Researcher: The target is glycine cleavage system H protein from unclassified Lentisphaerota: MAKYYLKTHEWAKIEGDEATIGISAYAAKELGDITYVELPKEGADVIVGDPIGVVESVKAASDVYSPLSGTVTAVNRNLDDDPGIVSNSPEEKGWICKLENIDLDELEDLLTEEDYQKFLKTL

The starting binder is this nanobody: QVQLVESGGGSVQPGGSLRLSCVVSGYTSDLKAIGWFRQVPGKGLEWVSGITLKSGRTYYADSVKGRFTISQDNAKNTVYLQMNSLKPEDTAMYYCAAAETHIMRREYFDYWGKGTQVTVSS

A model of the two together, with the target as the first chain:
Amino acid sequence: MAKYYLKTHEWAKIEGDEATIGISAYAAKELGDITYVELPKEGADVIVGDPIGVVESVKAASDVYSPLSGTVTAVNRNLDDDPGIVSNSPEEKGWICKLENIDLDELEDLLTEEDYQKFLKTL
Amino acid sequence: QVQLVESGGGSVQPGGSLRLSCVVSGYTSDLKAIGWFRQVPGKGLEWVSGITLKSGRTYYADSVKGRFTISQDNAKNTVYLQMNSLKPEDTAMYYCAAAETHIMRREYFDYWGKGTQVTVSS
């Protein structure tokens, strides 16, 4: 369905009152090969803009900020064994966590995919 | 143009209670969140609690969860922080702040009050 982005390069894909969260292809490319992902804990309540995890490459470590408030219902355990999934499929198989009980008013703080692409051109 | 005025600070013994008020005025239609922050001299600002103005969702730092309650009275354009079971480590200057986003991180709050002092000591 629709994807929305933070300027810090996280995305949220919304389906009803549930969301899937990850980092953008731009962020994955800038970091290089991802070697480690710190996942959030299932059951945690998060606030939009909170650091919910970390992605690390040989070059850098970067906090992952949540685009939405909600409760973590799932984390991508495949990333424990193969963090390179984030490098190879950042906007699909490289998802980090899923949230429920999201607040749709918070979409006002996010960029649409179109506006995110425009934002990238300013960098 | 947006102004925030805190009140309700003071001195109290450990275990006591205080209620802080934050009166919001001016052009407020773009505001989406109010937060309370606190600062011990020589230390950084610590986010304490926040409330979203439209949906009314409330959030708390772990250090105050269960003891502090944030609420709003839209008729008075006021946000409250009820602080119960106060501890000496709650001693700080308390600031209310307003954001045009729902994000509770300090850098997203553009409008700040001047603060009200809370002192918890024997």

What is the site like?

Modeller: The target offers an acidic stretch, including Asp103, Asp105, Glu108 and Asp109, and a nonpolar loop at Ile47, Val48 and Gly49. Numbering runs sequentially along each chain, not by an antibody scheme. All structures and changes in binding here are computed, not measured.

Researcher: The first design gives the binder leucine in place of Lys54, phenylalanine in place of Thr101 and valine in place of Ile103. The originals touch target Asp105, Asp109 and Val48–Gly49, respectively. Does it bind more tightly than our reference, the starting nanobody?

Modeller: No, far less tightly in the prediction, and no reliable pose emerges. Losing Lys54's salt bridge may contribute.

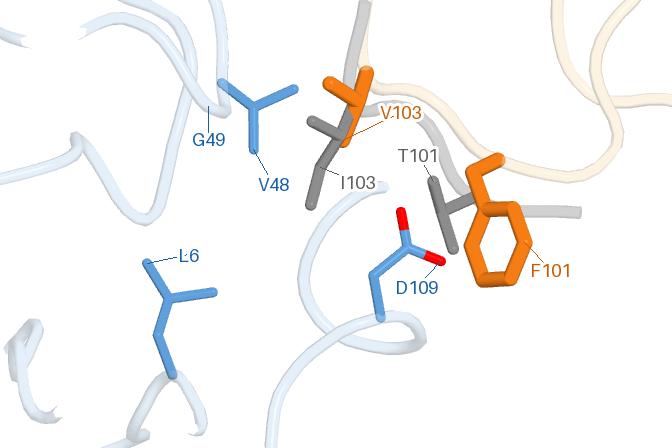
Valine in place of Ile103 and phenylalanine in place of Thr101 near target Val48 and Asp109, with old side chains gray, new ones orange and target residues blue. Each close-up shows one of several predicted models, with close polar atoms joined by dashes; the discussion ignores those that don't recur across predictions.

Researcher: How does binding change with phenylalanine in place of Lys54 and serine in place of Thr101, the partners of target Asp105 and Asp109?

Modeller: Predicted binding erodes sharply, leaving the pose uncertain. An aromatic ring cannot replace lysine's charge, which is one possible reason.

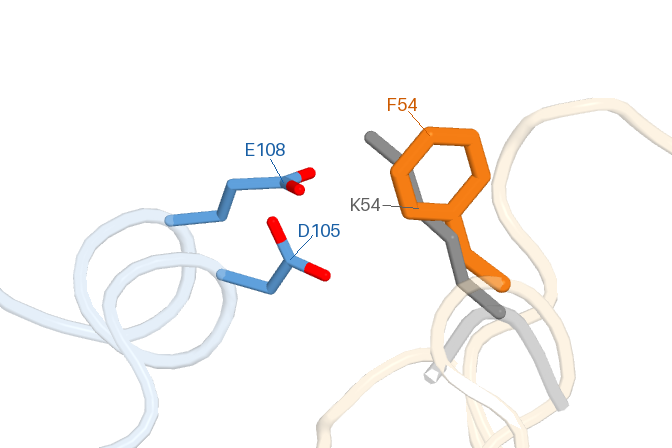
Phenylalanine in place of Lys54, with target Asp105 and Glu108.

Researcher: Next come tryptophan in place of both Arg57 and Ile103, and threonine in place of Tyr59. Arg57 hydrogen-bonds to the target's Asn101–Ile102 backbone and pairs with its Asp103; the others touch the nonpolar loop. Does the complex tighten or loosen?

Modeller: The modelled complex loosens greatly and has no dependable arrangement. Removing arginine's polar network could be responsible, as could the added bulk.

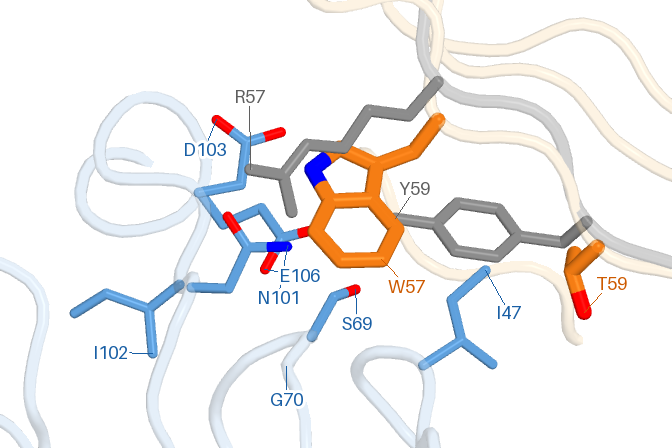
Tryptophan in place of Arg57 and threonine in place of Tyr59, with target Ile47, Asn101 and Asp103.

Researcher: Any benefit from arginine in place of Thr101 and phenylalanine in place of both Ile103 and Met104? These rest against target Asp109, Val48–Gly49 and Ile47, respectively.

Modeller: None; the set is a predicted liability. Arg101 bonds to target Asp109's backbone, Phe103 meets target Leu6, Val48 and Asp109, and Phe104 stays on Ile47. However, binder Lys32 loses its salt bridge to Asp109, perhaps through competition from the arginine.

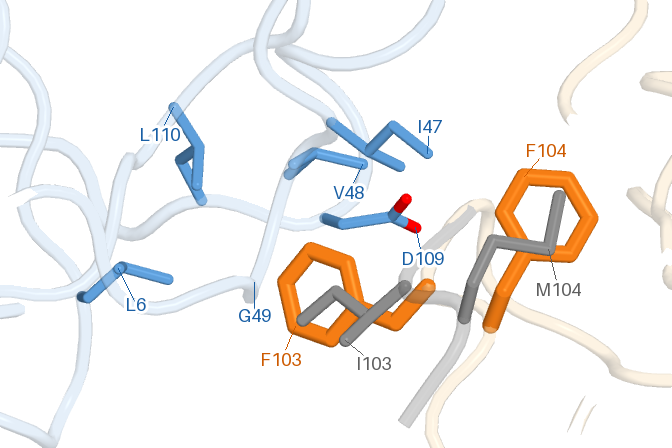
Phenylalanine in place of Ile103 and Met104, with target Leu6, Ile47 and Val48.

Researcher: Tell me what glutamine in place of Arg57 and phenylalanine in place of Met104 do to affinity. The originals contact the target's Asn101–Asp103 segment and Ile47.

Modeller: They lower predicted affinity greatly. Phe104 still touches Ile47, but Gln57 makes no lasting contact, suggesting that the shorter, neutral side chain cannot do arginine's job.

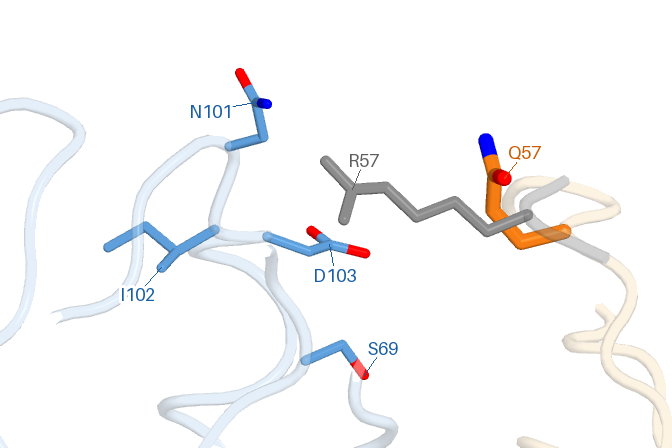
Glutamine in place of Arg57, with target Asn101, Ile102 and Asp103.

Researcher: What's the outcome of asparagine in place of Asp30, leucine in place of Glu100 and phenylalanine in place of Ile103? Asp30 has no stable contact, Glu100 grazes target Asp109, and Ile103 covers target Val48–Gly49.

Modeller: A predicted improvement, so this becomes the reference. Phe103 keeps the loop contacts and adds target Leu6 and Asp109, while Asn30 and Leu100 remain peripheral. Binder Tyr59 gains a hydrogen bond to target Ser69, and binder Arg105 eases off Gly49. Broader packing and less negative charge near an acidic surface may both help.

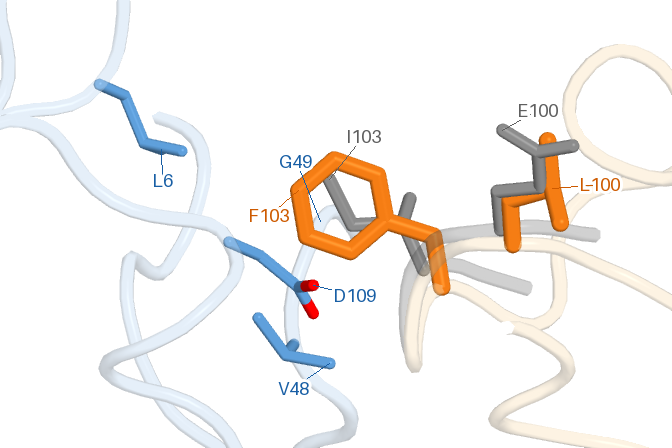
Phenylalanine in place of Ile103 and leucine in place of Glu100, with target Leu6, Val48 and Asp109.

Researcher: Take lysine in place of Arg57, which bonds to the target backbone, and leucine in place of Arg105, which skims target Gly49–Pro51. Is binding tighter than the reference's?

Modeller: No, it is predicted to be much weaker. Lys57 keeps the backbone bonds and Leu105 still skims the loop, so the contacts don't explain the drop.

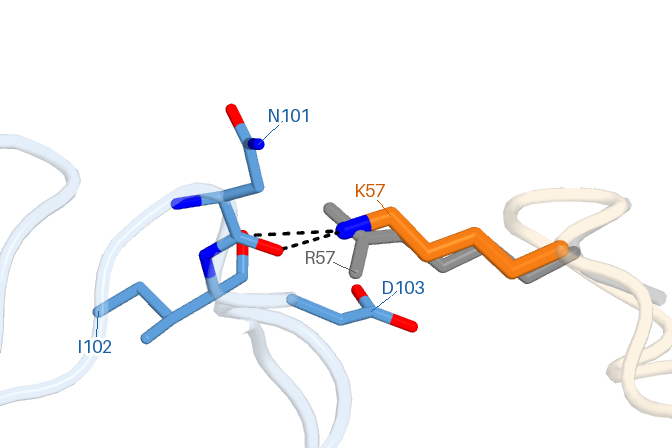
Lysine in place of Arg57, with target Asn101, Ile102 and Asp103.

Researcher: How does binding change with arginine in place of Lys32, aspartate in place of Tyr59 and glutamate in place of Thr101? Their target partners are, in turn, Glu108, Ile47 with Ser69, and Asp109.

Modeller: Computed binding erodes severely, with no trustworthy pose. The acidic target plausibly repels the new carboxylates.

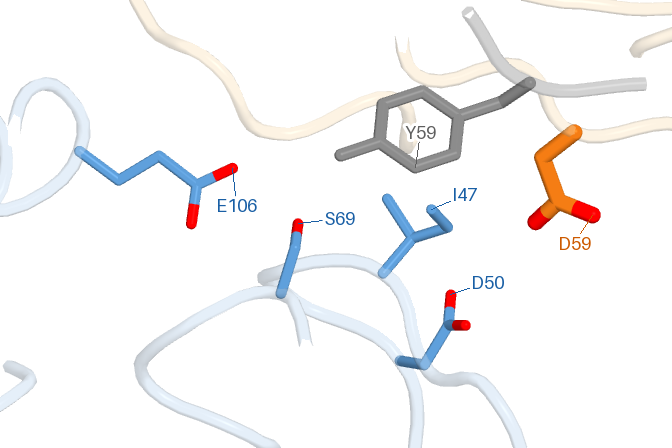
Aspartate in place of Tyr59, with target Ile47 and Ser69.

Researcher: Binder Ser55 hydrogen-bonds to target Asp103, and Phe103 lies against the nonpolar loop. Do leucine in place of Ser55 and aspartate in place of Phe103 tighten or loosen the complex?

Modeller: They loosen it greatly in the model, leaving the binder's placement unclear. Both look mismatched: leucine's side chain cannot hydrogen-bond, and aspartate suits a greasy patch poorly.

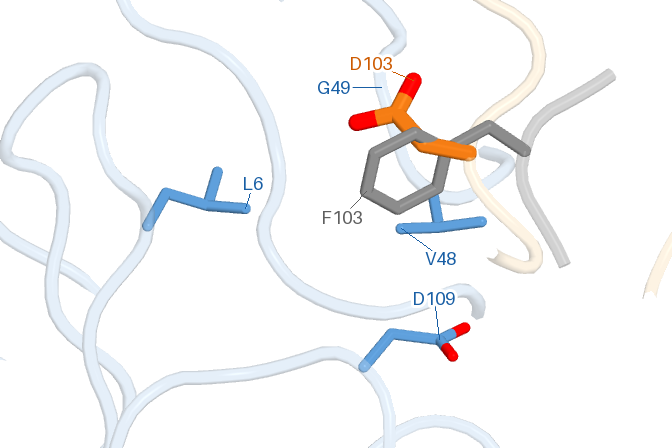
Aspartate in place of Phe103, with target Leu6, Val48 and Asp109.

Researcher: Any benefit from glutamine in place of Lys54, aspartate in place of Leu100 and threonine in place of Arg105? Lys54 pairs with target Asp105; the others only brush the target.

Modeller: None; they are a large predicted liability. Gln54 touches Asp105 without a salt bridge, Thr105 disengages, and binder Thr101 loses its packing against target Asp109. The shift toward negative charge probably hurts.

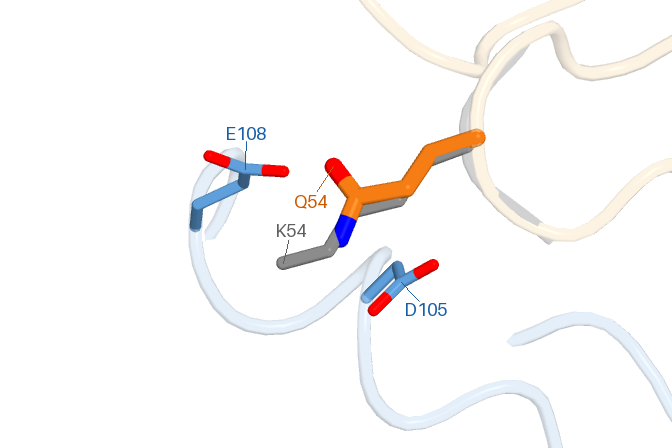
Glutamine in place of Lys54, with target Asp105 and Glu108.

Researcher: What do asparagine in place of Ser55 and aspartate in place of Tyr59 do to affinity? The originals hydrogen-bond to target Asp103 and Ser69.

Modeller: They lower expected affinity steeply, and the pose is unresolved. Losing the tyrosine ring against target Ile47 may be part of it.

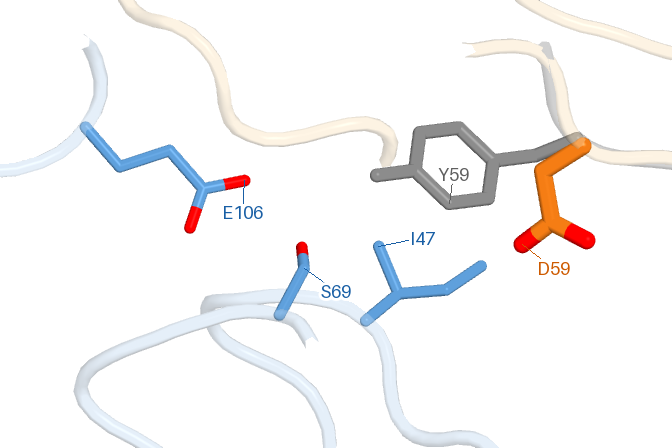
Aspartate in place of Tyr59, laid onto the reference's pose, with target Ile47 and Ser69.

Researcher: What's the outcome of lysine in place of Arg57, arginine in place of Leu100 and tryptophan in place of Phe103? On the target, these respectively hold the Asn101–Ile102 backbone, graze Asp109 and cover the patch around Val48.

Modeller: A large predicted reduction, without a credible pose. Tryptophan may be too bulky, or lysine a poor stand-in for arginine.

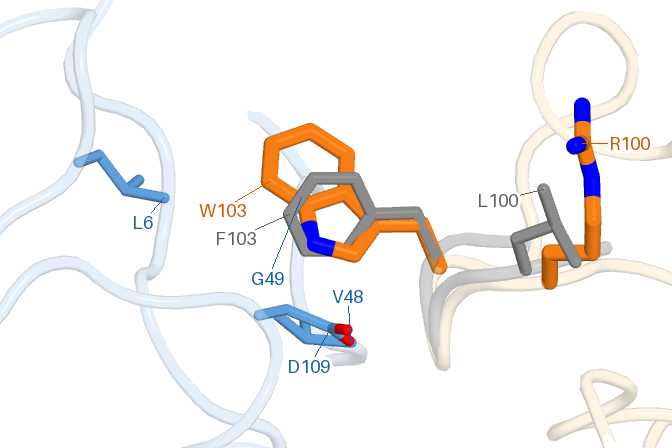
Tryptophan in place of Phe103 and arginine in place of Leu100, with target Leu6, Val48 and Asp109.

Researcher: Is binding tighter with tryptophan in place of Leu100 and glutamate in place of Arg105? The originals lightly touch target Asp109 and Gly49–Pro51.

Modeller: No, far weaker by prediction, and no pose is convincing. Glutamate might be repelled by target Asp50, though tryptophan's size could also matter.

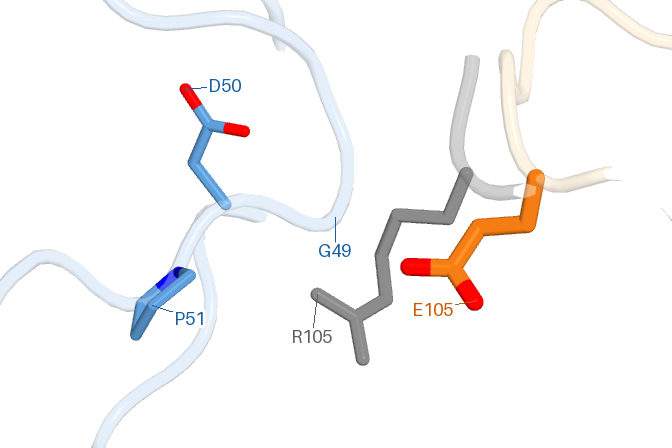
Glutamate in place of Arg105, with target Gly49, Asp50 and Pro51.

Researcher: How does binding change with serine in place of Thr101, which rests on target Asp109, and glutamine in place of Arg105, at the edge of target Gly49–Pro51?

Modeller: Predicted binding gets a boost, making this the reference. Gln105 hydrogen-bonds to the target's Val48 backbone and Asp50, and lies against Gly49. Ser101 only grazes Asp109, while binder Tyr59 settles against target Ser69. Glutamine's bonds are a plausible cause, although neither mutation appears alone.

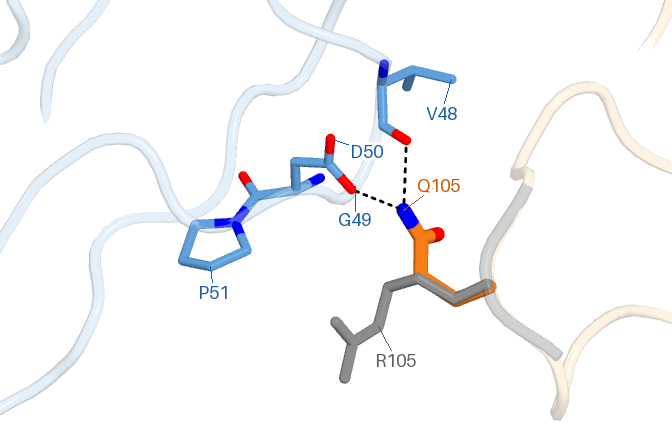
Glutamine in place of Arg105, with target Val48, Gly49 and Asp50.

Researcher: Does leucine in place of both Ser101, near target Asp109, and Gln105, bonded to that loop, tighten or loosen the complex?

Modeller: It loosens the modelled complex considerably. Leu101 presses against Asp109, but Leu105 hardly reaches target Gly49. The lost hydrogen bonds probably outweigh the added packing.

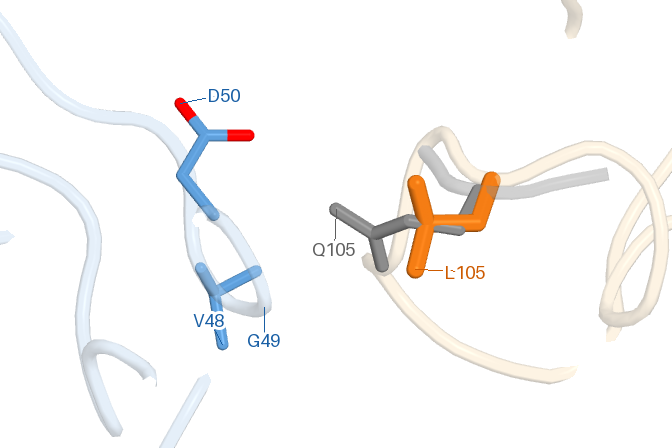
Leucine in place of Gln105, with target Val48, Gly49 and Asp50.

Researcher: Any benefit from asparagine in place of Lys54 and isoleucine in place of Met104, the partners of target Asp105 and Ile47?

Modeller: None; they are a major predicted liability. Asn54 hydrogen-bonds to Asp105, Ile104 stays on Ile47, and binder His102 gains contact with target Glu108. A neutral hydrogen bond may not make up for the lost salt bridge.

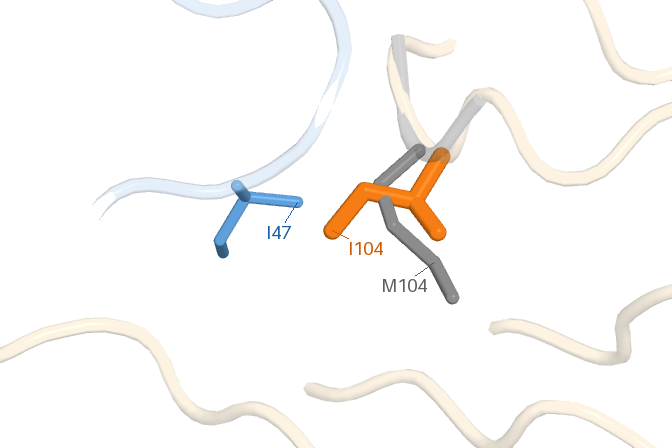
Isoleucine in place of Met104, with target Ile47.

Researcher: Which design comes out best overall?

Modeller: The one carrying Asn30, Leu100, Ser101, Phe103 and Gln105. It is predicted to bind far better than the start, with a confidently modelled interface: QVQLVESGGGSVQPGGSLRLSCVVSGYTSNLKAIGWFRQVPGKGLEWVSGITLKSGRTYYADSVKGRFTISQDNAKNTVYLQMNSLKPEDTAMYYCAAALSHFMQREYFDYWGKGTQVTVSS

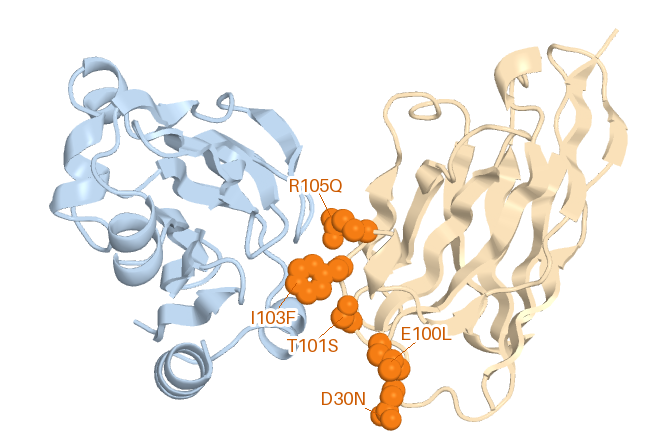
The final complex, with the target pale blue, the binder pale orange and mutated side chains as orange spheres.

Researcher: What does this target want from a binder?

Modeller: Along the acidic stretch, the predictions favor positive charges and hydrogen-bond donors: Lys32 for target Glu108, Lys54 for target Asp105, Ser55 and Arg57 for target Asp103 and the nearby backbone, and His102, never varied, for target Asp109.

For the nonpolar loop, they favor binder Trp47, Tyr59 and Met104 around target Ile47, and Phe103 spanning target Val48 and Leu6. At binder position 105, a neutral amide can bond to the loop's edge.

They disfavor adding acidic residues to the interface, removing Lys54's charge, or replacing Arg57, even with lysine. Because mutations always come in groups, each of these single-position lessons remains an inference.